The target was LpdD from Lactiplantibacillus plantarum.

Target sequence: MATFTTEQAGYQMQAILQVIGYDLLIVVTGGTNPHIGDVTTLTASTVPETVKFPSHDGRFHKDNFISERMAKRIQRYLAGSCTITAGIHVNQITKAQIAAAAPMTDDLSRQIISWLQAHPVQAEKPEYYGQDEQPR

Starting minibinder: GVDEPLNVSYDSETIRDQIEFIRQVIEEIRNSTDPEEIRELTEMLRNQIDALEFMIAHRYDDEAEQQ

A model of the two together, with the target as the first chain:
């Protein structure tokens, strides 16, 4: 599990990355009222698909802009499936803060890509070795 | 580097994505039958348009990047 942060225009976004075998779970939150507003799913070869959740009053937020933008940027680096959730809310959000969501998403995506390249998924052949003890 | 208060520039893809998101909000307003939801989405729409204007004012000129 790895955590990445970005800060612009007076607010922060965070991405938590969990690796499950070849698959990724990414949770993006930020602002004053973090939540889970949507889910975007993809693989390296599929078109990303999004399910949006209603807000507390049945409203949708801009969360799919973030998760879909991240999906586009990380897609070519995926070894398996990927699930991205996003939930960002900034009280009395300004136009500069709204606009910053795009480069903030790109910054998190770049950090995730760098992490994935530094921790490549090793090709596990179907035949496992024993995991009893190995020399160091 | 830019001399603007925010050190951020927006490329054509980002501006198109913002426009597409605005279209989604408009469609949500058109499909809603809840007056309170429409009020909230309308306020969101105004905010997203203001952000689009901000992005355009700080847009990244791909040709100028050759600089």
């Amino acid at each position: 599990m790895a955590t990445f942060t970005t800060e612009q225009a007076g607010y922060q976004m965070q991405a938590i990355l969990q690796v499950i075998g070849y698959d990724l779970l990414i949770v993006v939150t930020g602002g004053t009222n973090p939540h889970i507003g949507d889910v975007t799913t993809l693989t390296a070869s599929t078109v990303p698909e999004t399910v949006k959740f209603p807000s507390h009053d049945g409203r949708f937020h801009k969360d799919n802009f973030i998760s879909e933008r991240m999906a586009k940027r990380i897609q070519r680096y995926l070894a398996g499936s990927c699930t991205i959730t996003a939930g960002i809310h900034v009280n009395q959000i300004t136009k500069a803060q709204i606009a910053a969501a795009a480069p903030m998403t790109d910054d998190l995506s770049r950090q995730i890509i760098s992490w994935l390249q530094a921790h490549p998924v090793q090709a596990e052949k179907p035949e496992y070795y024993g995991q009893d003890e190995q020399p160091r | 580097g830019v001399d603007e208060p925010l050190n951020v520039s927006y490329d054509s893809e980002t501006i198109r994505d913002q426009i597409e998101f605005i279209r989604q909000v408009i469609e949500e307003i058109r499909n809603s039958t809840d007056p309170e939801e429409i009020r909230e989405l309308t306020e969101m729409l105004r905010n997203q348009i203001d952000a689009l204007e901000f992005m355009i004012a700080h847009r990244y000129d791909d040709e100028a990047e050759q600089q």

All structures and binding effects here came from computation, not from experiment.

The first variant put methionine in place of the binder's Val8, phenylalanine in place of Tyr10 and isoleucine in place of Val25. In the opening loop, Val8 had grazed the target's Gln8 and Pro103, and Tyr10 had rested on its Ala99 and Pro103. Val25, in helix 1, had no lasting contact. The predicted binding verdict was slightly favorable, and this became the baseline. Met8 lay against target Ala100 and Pro103, Phe10 kept the tyrosine's partners, and Ile25 stayed unengaged. The loop may have covered this nonpolar patch a little better.

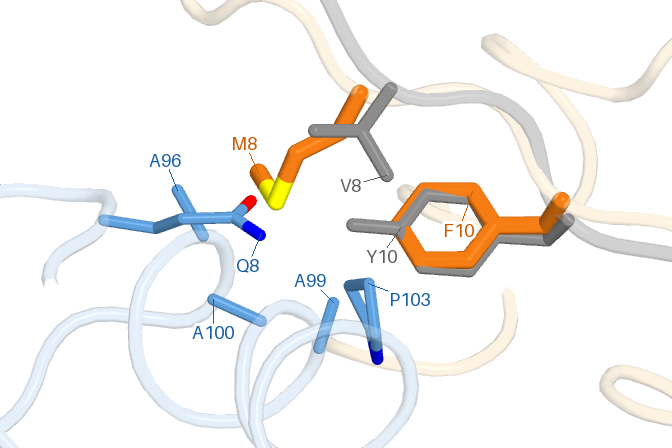
Methionine for Val8 and phenylalanine for Tyr10, with old side chains gray, new ones orange, and target residues including Ala99, Ala100 and Pro103 blue. Throughout, dashed lines are the polar contacts of just the one model drawn; the discussion ignores those that don't recur across predictions.

Next came threonine in place of Phe10, glutamine in place of both Glu28 and Met55, and tyrosine in place of Glu37. Phe10 and Met55 had shared target Ala99, Glu28 had formed a salt bridge with target Lys52, and Glu37 had no regular partner. Predicted affinity fell sharply. The binder could not be placed reliably, so lost nonpolar contact and charge pairing were only possible causes.

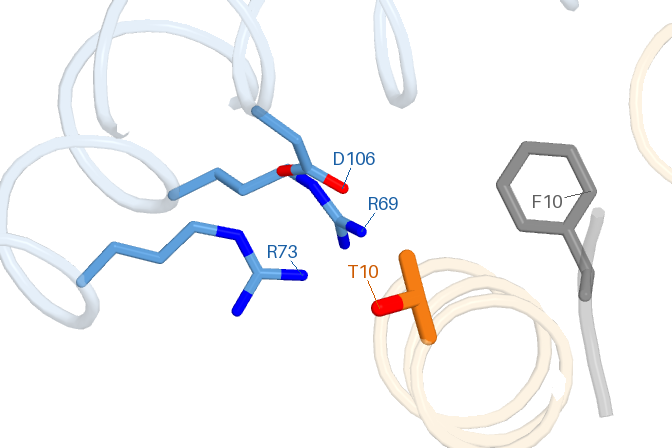
Threonine for Phe10, with the baseline superimposed on the variant, beside target Arg69, Arg73 and Asp106.

Another variant had serine in place of Asp11, aspartate in place of Glu40 and tyrosine in place of Met44. Asp11 had been unengaged, while in helix 2, Glu40 had skimmed target residues Ser55 to Gly58 and Met44 had leaned on target Phe60. Carrying these, the binder was predicted to bind less well than the baseline. Tyr44 lay along target Arg59 to Lys62, and Ser11 and Asp40 found no stable partners. The binder's Gln18 and Gln48 lost their hydrogen bonds to target Lys62, which may have outweighed the new packing.

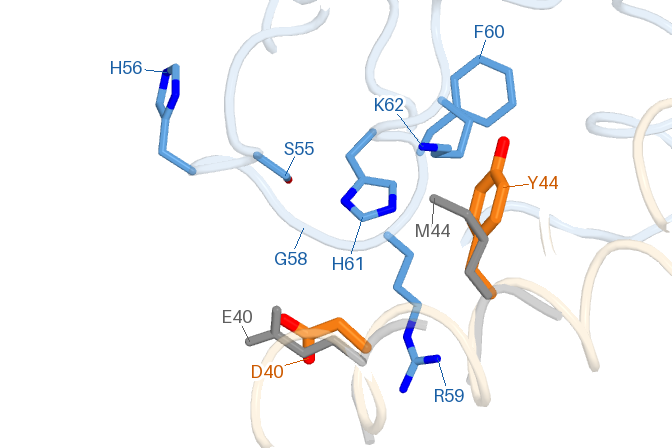
Tyrosine for Met44 and aspartate for Glu40, near target Arg59, Phe60, His61 and Lys62.

The same substitutions at Glu40 and Met44 were then joined by phenylalanine in place of Gln18 and glutamate in place of Ala57. Gln18, in helix 1, had hydrogen-bonded to target Lys62, and Ala57 had made no lasting contact. This binder outperformed the baseline in the predictions and replaced it. Phe18 settled against target Phe65 and Ile98, Tyr44 met target Lys62, Asp40 brushed target Gly58, and Glu57 stayed free. Since the shared substitutions had not been enough before, the new ring between hydrophobic side chains was the likeliest explanation, though it was never tested alone.

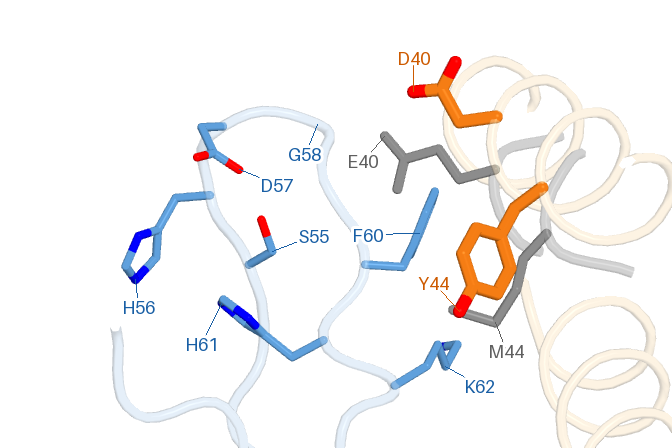
Tyrosine for Met44 and aspartate for Glu40, near target Gly58, Phe60 and Lys62.

Valine in place of Met8 and tyrosine in place of Phe10 came with arginine in place of Asp40 and phenylalanine in place of Tyr44. On the target, Met8 had touched Gln8, Ala96 and Ala100, Phe10 had touched Ala99, and the helix 2 pair had reached Gly58 and Lys62. Computed binding deteriorated slightly. Val8 and Tyr10 both met target Pro103, while Arg40 and Phe44 both reached target Phe60. The contacts offered no clear reason for the dip.

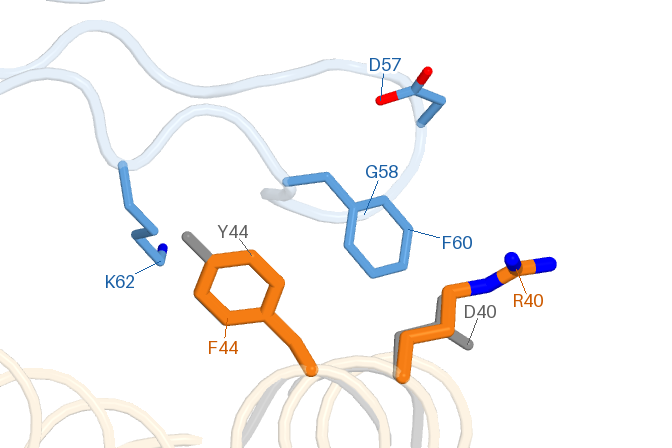
Phenylalanine for Tyr44 and arginine for Asp40, near target Gly58, Phe60 and Lys62.

The next variant carried tryptophan in place of Thr14, glutamine in place of Phe21 and phenylalanine in place of Gln48. Thr14 had hydrogen-bonded to target Arg69, Phe21 had covered target Lys62, Asn64 and Phe65, and Gln48 had touched target Ile98. The computed verdict was a greatly impaired binder. No dependable binding arrangement emerged. Crowding at position 14 or loss of the ring at 21 could have contributed.

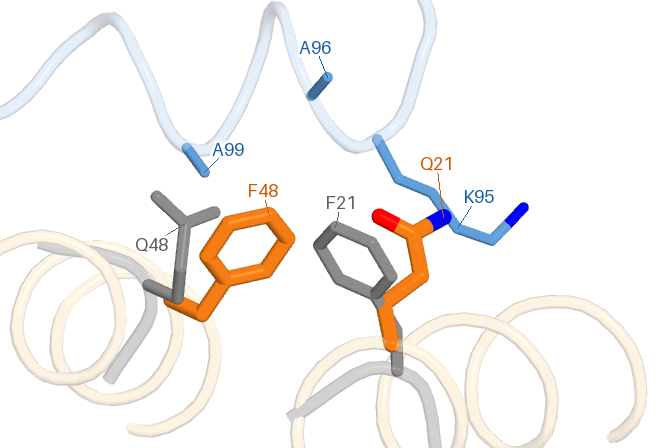
Glutamine for Phe21 and phenylalanine for Gln48, with the baseline superimposed on the variant, beside target Lys95, Ala96 and Ala99.

Serine in place of Tyr60 and aspartate in place of Glu63 altered a loop and helix 3, where neither old residue had held on to the target. The predicted verdict was mildly favorable, and both were carried forward. The new residues made no lasting contact either, leaving the gain unexplained.

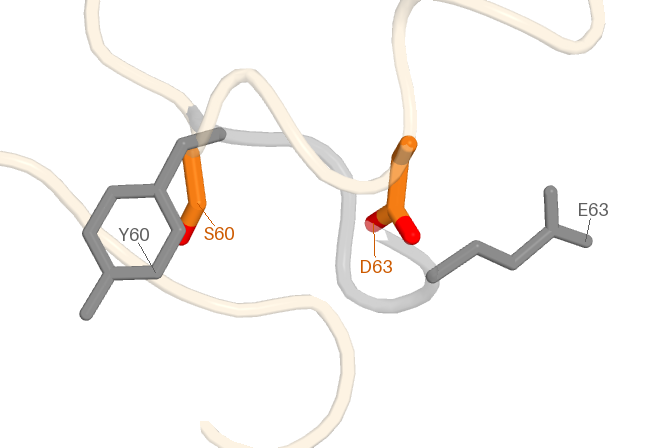
Serine for Tyr60 and aspartate for Glu63, with no target residue near enough to draw.

Glutamine in place of both Thr14 and Asp40 was combined with glycine in place of Asn47 and tryptophan in place of Met55. Thr14 had held target Arg69, Asn47 had grazed target Ile98, and Met55 had rested on target Ala99. Asp40 had no regular partner in this baseline. The result was a large loss of predicted affinity, with no trustworthy placement. Glycine may have loosened helix 2, or the larger side chains at 14 and 55 may have fitted poorly.

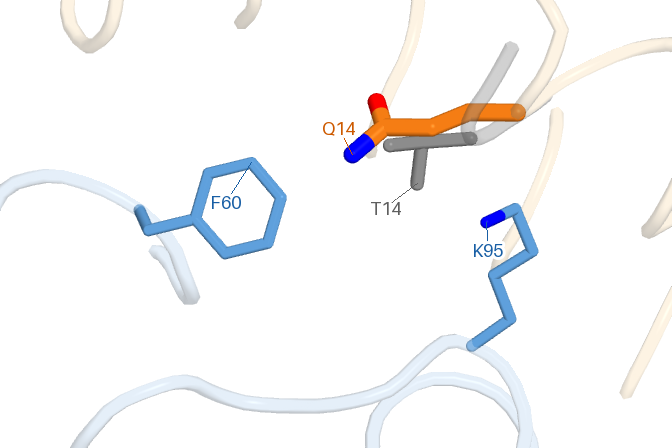
Glutamine for Thr14, with the baseline superimposed on the variant, beside target Phe60 and Lys95.

Tryptophan in place of Thr14 was then paired with isoleucine in place of Phe18, changing the residues that had met target Arg69, Phe65 and Ile98. With these, modelled binding was far weaker than the baseline's. The binder shifted, with Trp14 lying on target Pro103 and hydrogen-bonding to target Asp106, while Ile18 had no stable contact. The binder's Asp17 also lost its salt bridge to target Lys72. Extra bulk at 14 and shorter reach at 18 probably unseated helix 1.

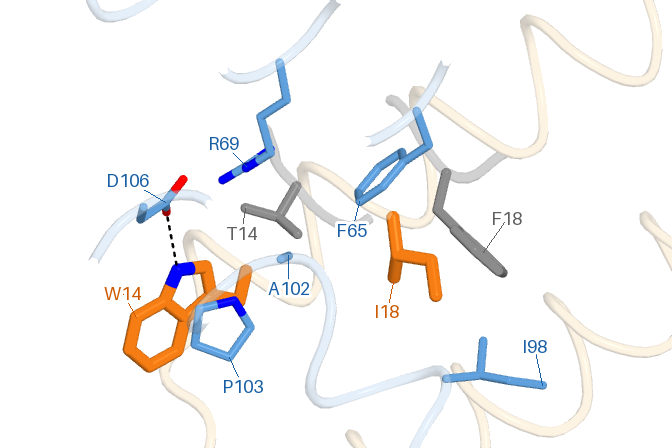
Tryptophan for Thr14 and isoleucine for Phe18, among target Phe65, Arg69, Ile98, Pro103 and Asp106.

Another variant put tryptophan in place of both Phe18 and Ala51, and arginine in place of Tyr44. Phe18 had touched target Phe65 and Ile98, Ala51 had sat against target Lys95 and Ile98, and Tyr44 had met target Lys62. This binder underperformed the baseline in predicted binding. It docked differently, with Trp51 taking over target Phe65 and Ile98, Trp18 moving to target Lys95, Ile98 and Ala99, and Arg44 unengaged. The original arrangement probably lacked room for both large rings.

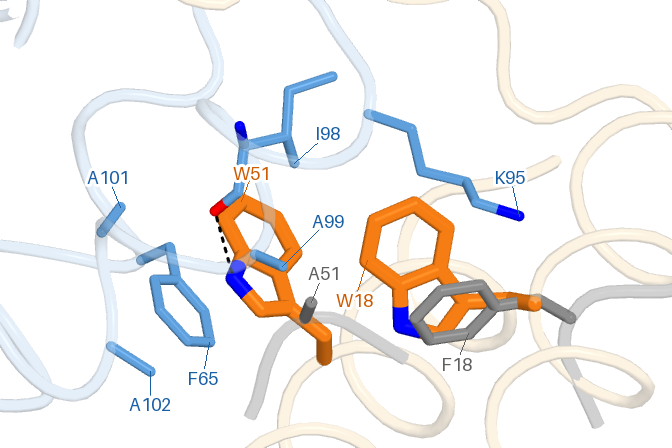
Tryptophan for Ala51 and Phe18, with the baseline superimposed on the variant, beside target Phe65, Lys95 and Ile98.

Leucine in place of both Asp17 and Phe18 came with isoleucine in place of Phe54. Asp17 had paired with target Arg69 and Lys72, Phe18 had met target Phe65 and Ile98, and Phe54 had covered target Lys95, Ala96 and Ala99. Predicted binding deteriorated severely, and the binder's position was uncertain. Leucine cannot form salt bridges, and removing the rings probably cost packing as well.

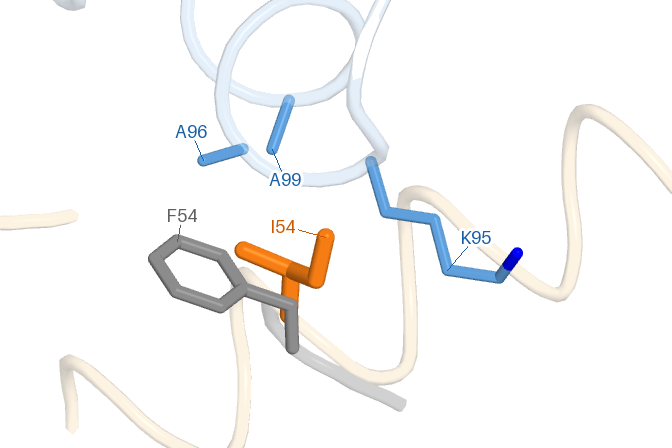
Isoleucine for Phe54, near target Lys95, Ala96 and Ala99.

Next were tyrosine in place of Phe18, glutamine in place of Asn47 and proline in place of the binder's Arg59. Phe18 had spanned target Phe65 and Ile98, Asn47 had skimmed the latter, and Arg59 had been free. The verdict was a roughly equivalent binder by prediction, and the baseline stayed. Tyr18 kept only target Phe65, while Gln47 and Pro59 behaved like their predecessors. A ring of similar size seemed acceptable at 18.

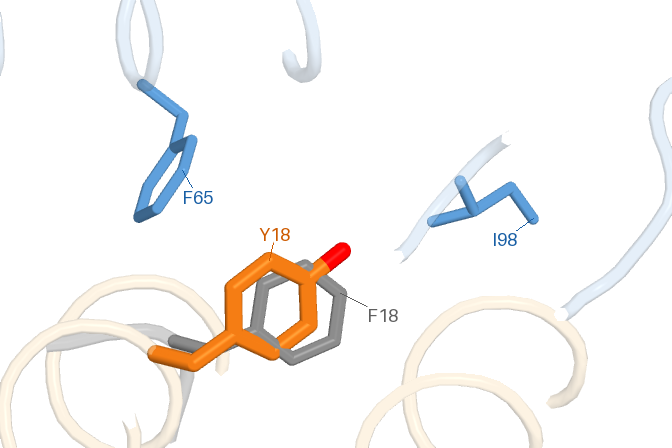
Tyrosine for Phe18, near target Phe65 and Ile98.

Tryptophan in place of Phe10 accompanied glutamine in place of Phe18 and methionine in place of Tyr44. Their respective target partners had been Ala99 and Pro103, Phe65 and Ile98, and Lys62. The predicted binding verdict was unfavorable. Trp10 and Met44 kept those partners, and Trp10 added a hydrogen bond to the backbone of target Ala99, but Gln18 only brushed target Phe65. That again suggested the value of the ring at 18.

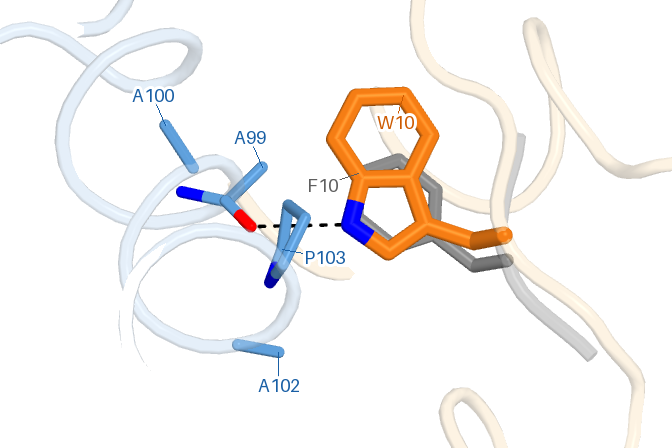
Tryptophan for Phe10, near target Ala99, Ala100, Ala102 and Pro103.

Alanine in place of Val2 was tried with valine in place of both Met8 and Ile25. Only Met8 had made steady contact, with target Ala100. Predicted affinity was about level, and the baseline was retained. Ala2 formed a backbone hydrogen bond with target Gly10, Val8 touched target Pro103, and Val25 stayed free. Positions 8 and 25 appeared tolerant of valine, although new contacts near the binder's N-terminus could have masked a loss.

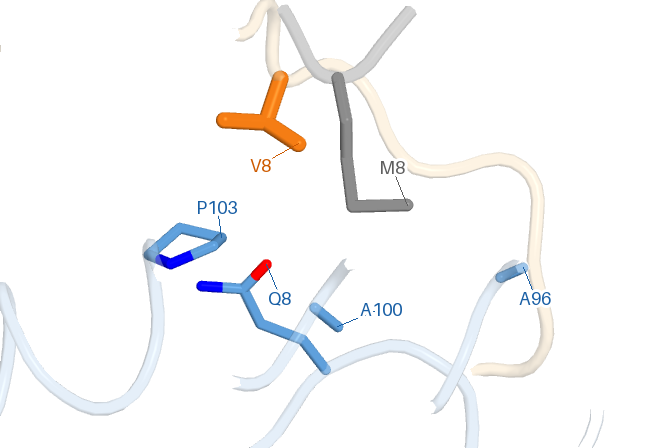
Valine for Met8, near target Gln8, Ala96, Ala100 and Pro103.

Another variant had leucine in place of Phe21, tyrosine in place of Ile25, isoleucine in place of Leu41 and threonine in place of Tyr44. Phe21 had covered target Lys62, Asn64 and Phe65, Leu41 had touched target Phe60, Tyr44 had met target Lys62, and Ile25 had been unengaged. Carrying these, the binder was impaired in computed binding. Tyr25 hydrogen-bonded to target His61 and Lys62, and Thr44 to target Gly58. However, Leu21 missed target Asn64, Ile41 merely grazed target His61, and Phe18 lost target Phe65. The new hydrogen bonds apparently did not repay the lost packing.

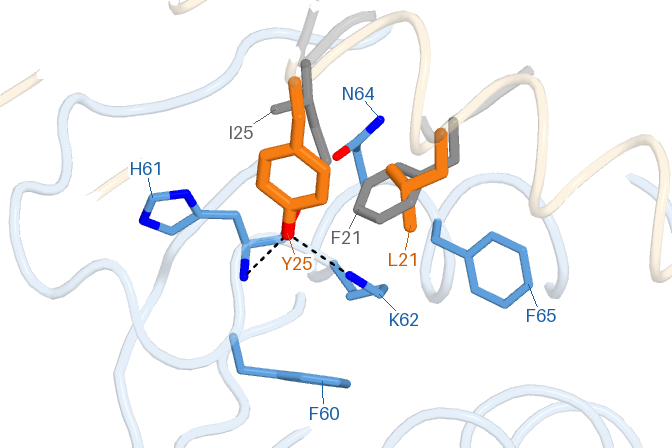
Leucine for Phe21 and tyrosine for Ile25, near target His61, Lys62, Asn64 and Phe65.

The best design overall was the seventh variant, predicted to bind far better than the start, with a confidently modelled interface. It had accumulated Met8, Phe10, Phe18, Ile25, Asp40, Tyr44, Glu57, Ser60 and Asp63.

Final sequence: GVDEPLNMSFDSETIRDFIEFIRQIIEEIRNSTDPEEIRDLTEYLRNQIDALEFMIEHRSDDDAEQQ

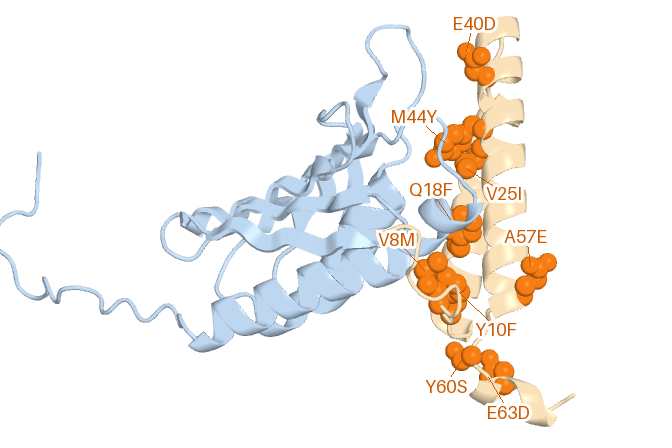
The final complex, with the target pale blue, the binder pale orange and side chains that differ from the start as orange spheres.

Against LpdD, the predictions favored a nonpolar center with polar edges, although substitutions always came in groups, so individual preferences remain inferences. The center called for phenylalanine or tyrosine at binder position 18 and phenylalanine at 21, both against target Phe65. Phe10, a small Ala51, Phe54 and Met55 covered the target helix from Lys95 to Pro103, while Leu41 and Tyr44 met target Phe60 and Lys62. At the edges, the favored residues were a compact Thr14 for target Arg69, an acidic Asp17 for target Arg69 and Lys72, a hydrogen-bonding Gln24 for target Asn64, and an acidic Glu28 for target Lys52 and Lys62. The predictions disfavored combinations that enlarged binder positions 14 or 51, removed the rings at 10, 18, 21 or 54, replaced Met55, or gave up those acidic side chains.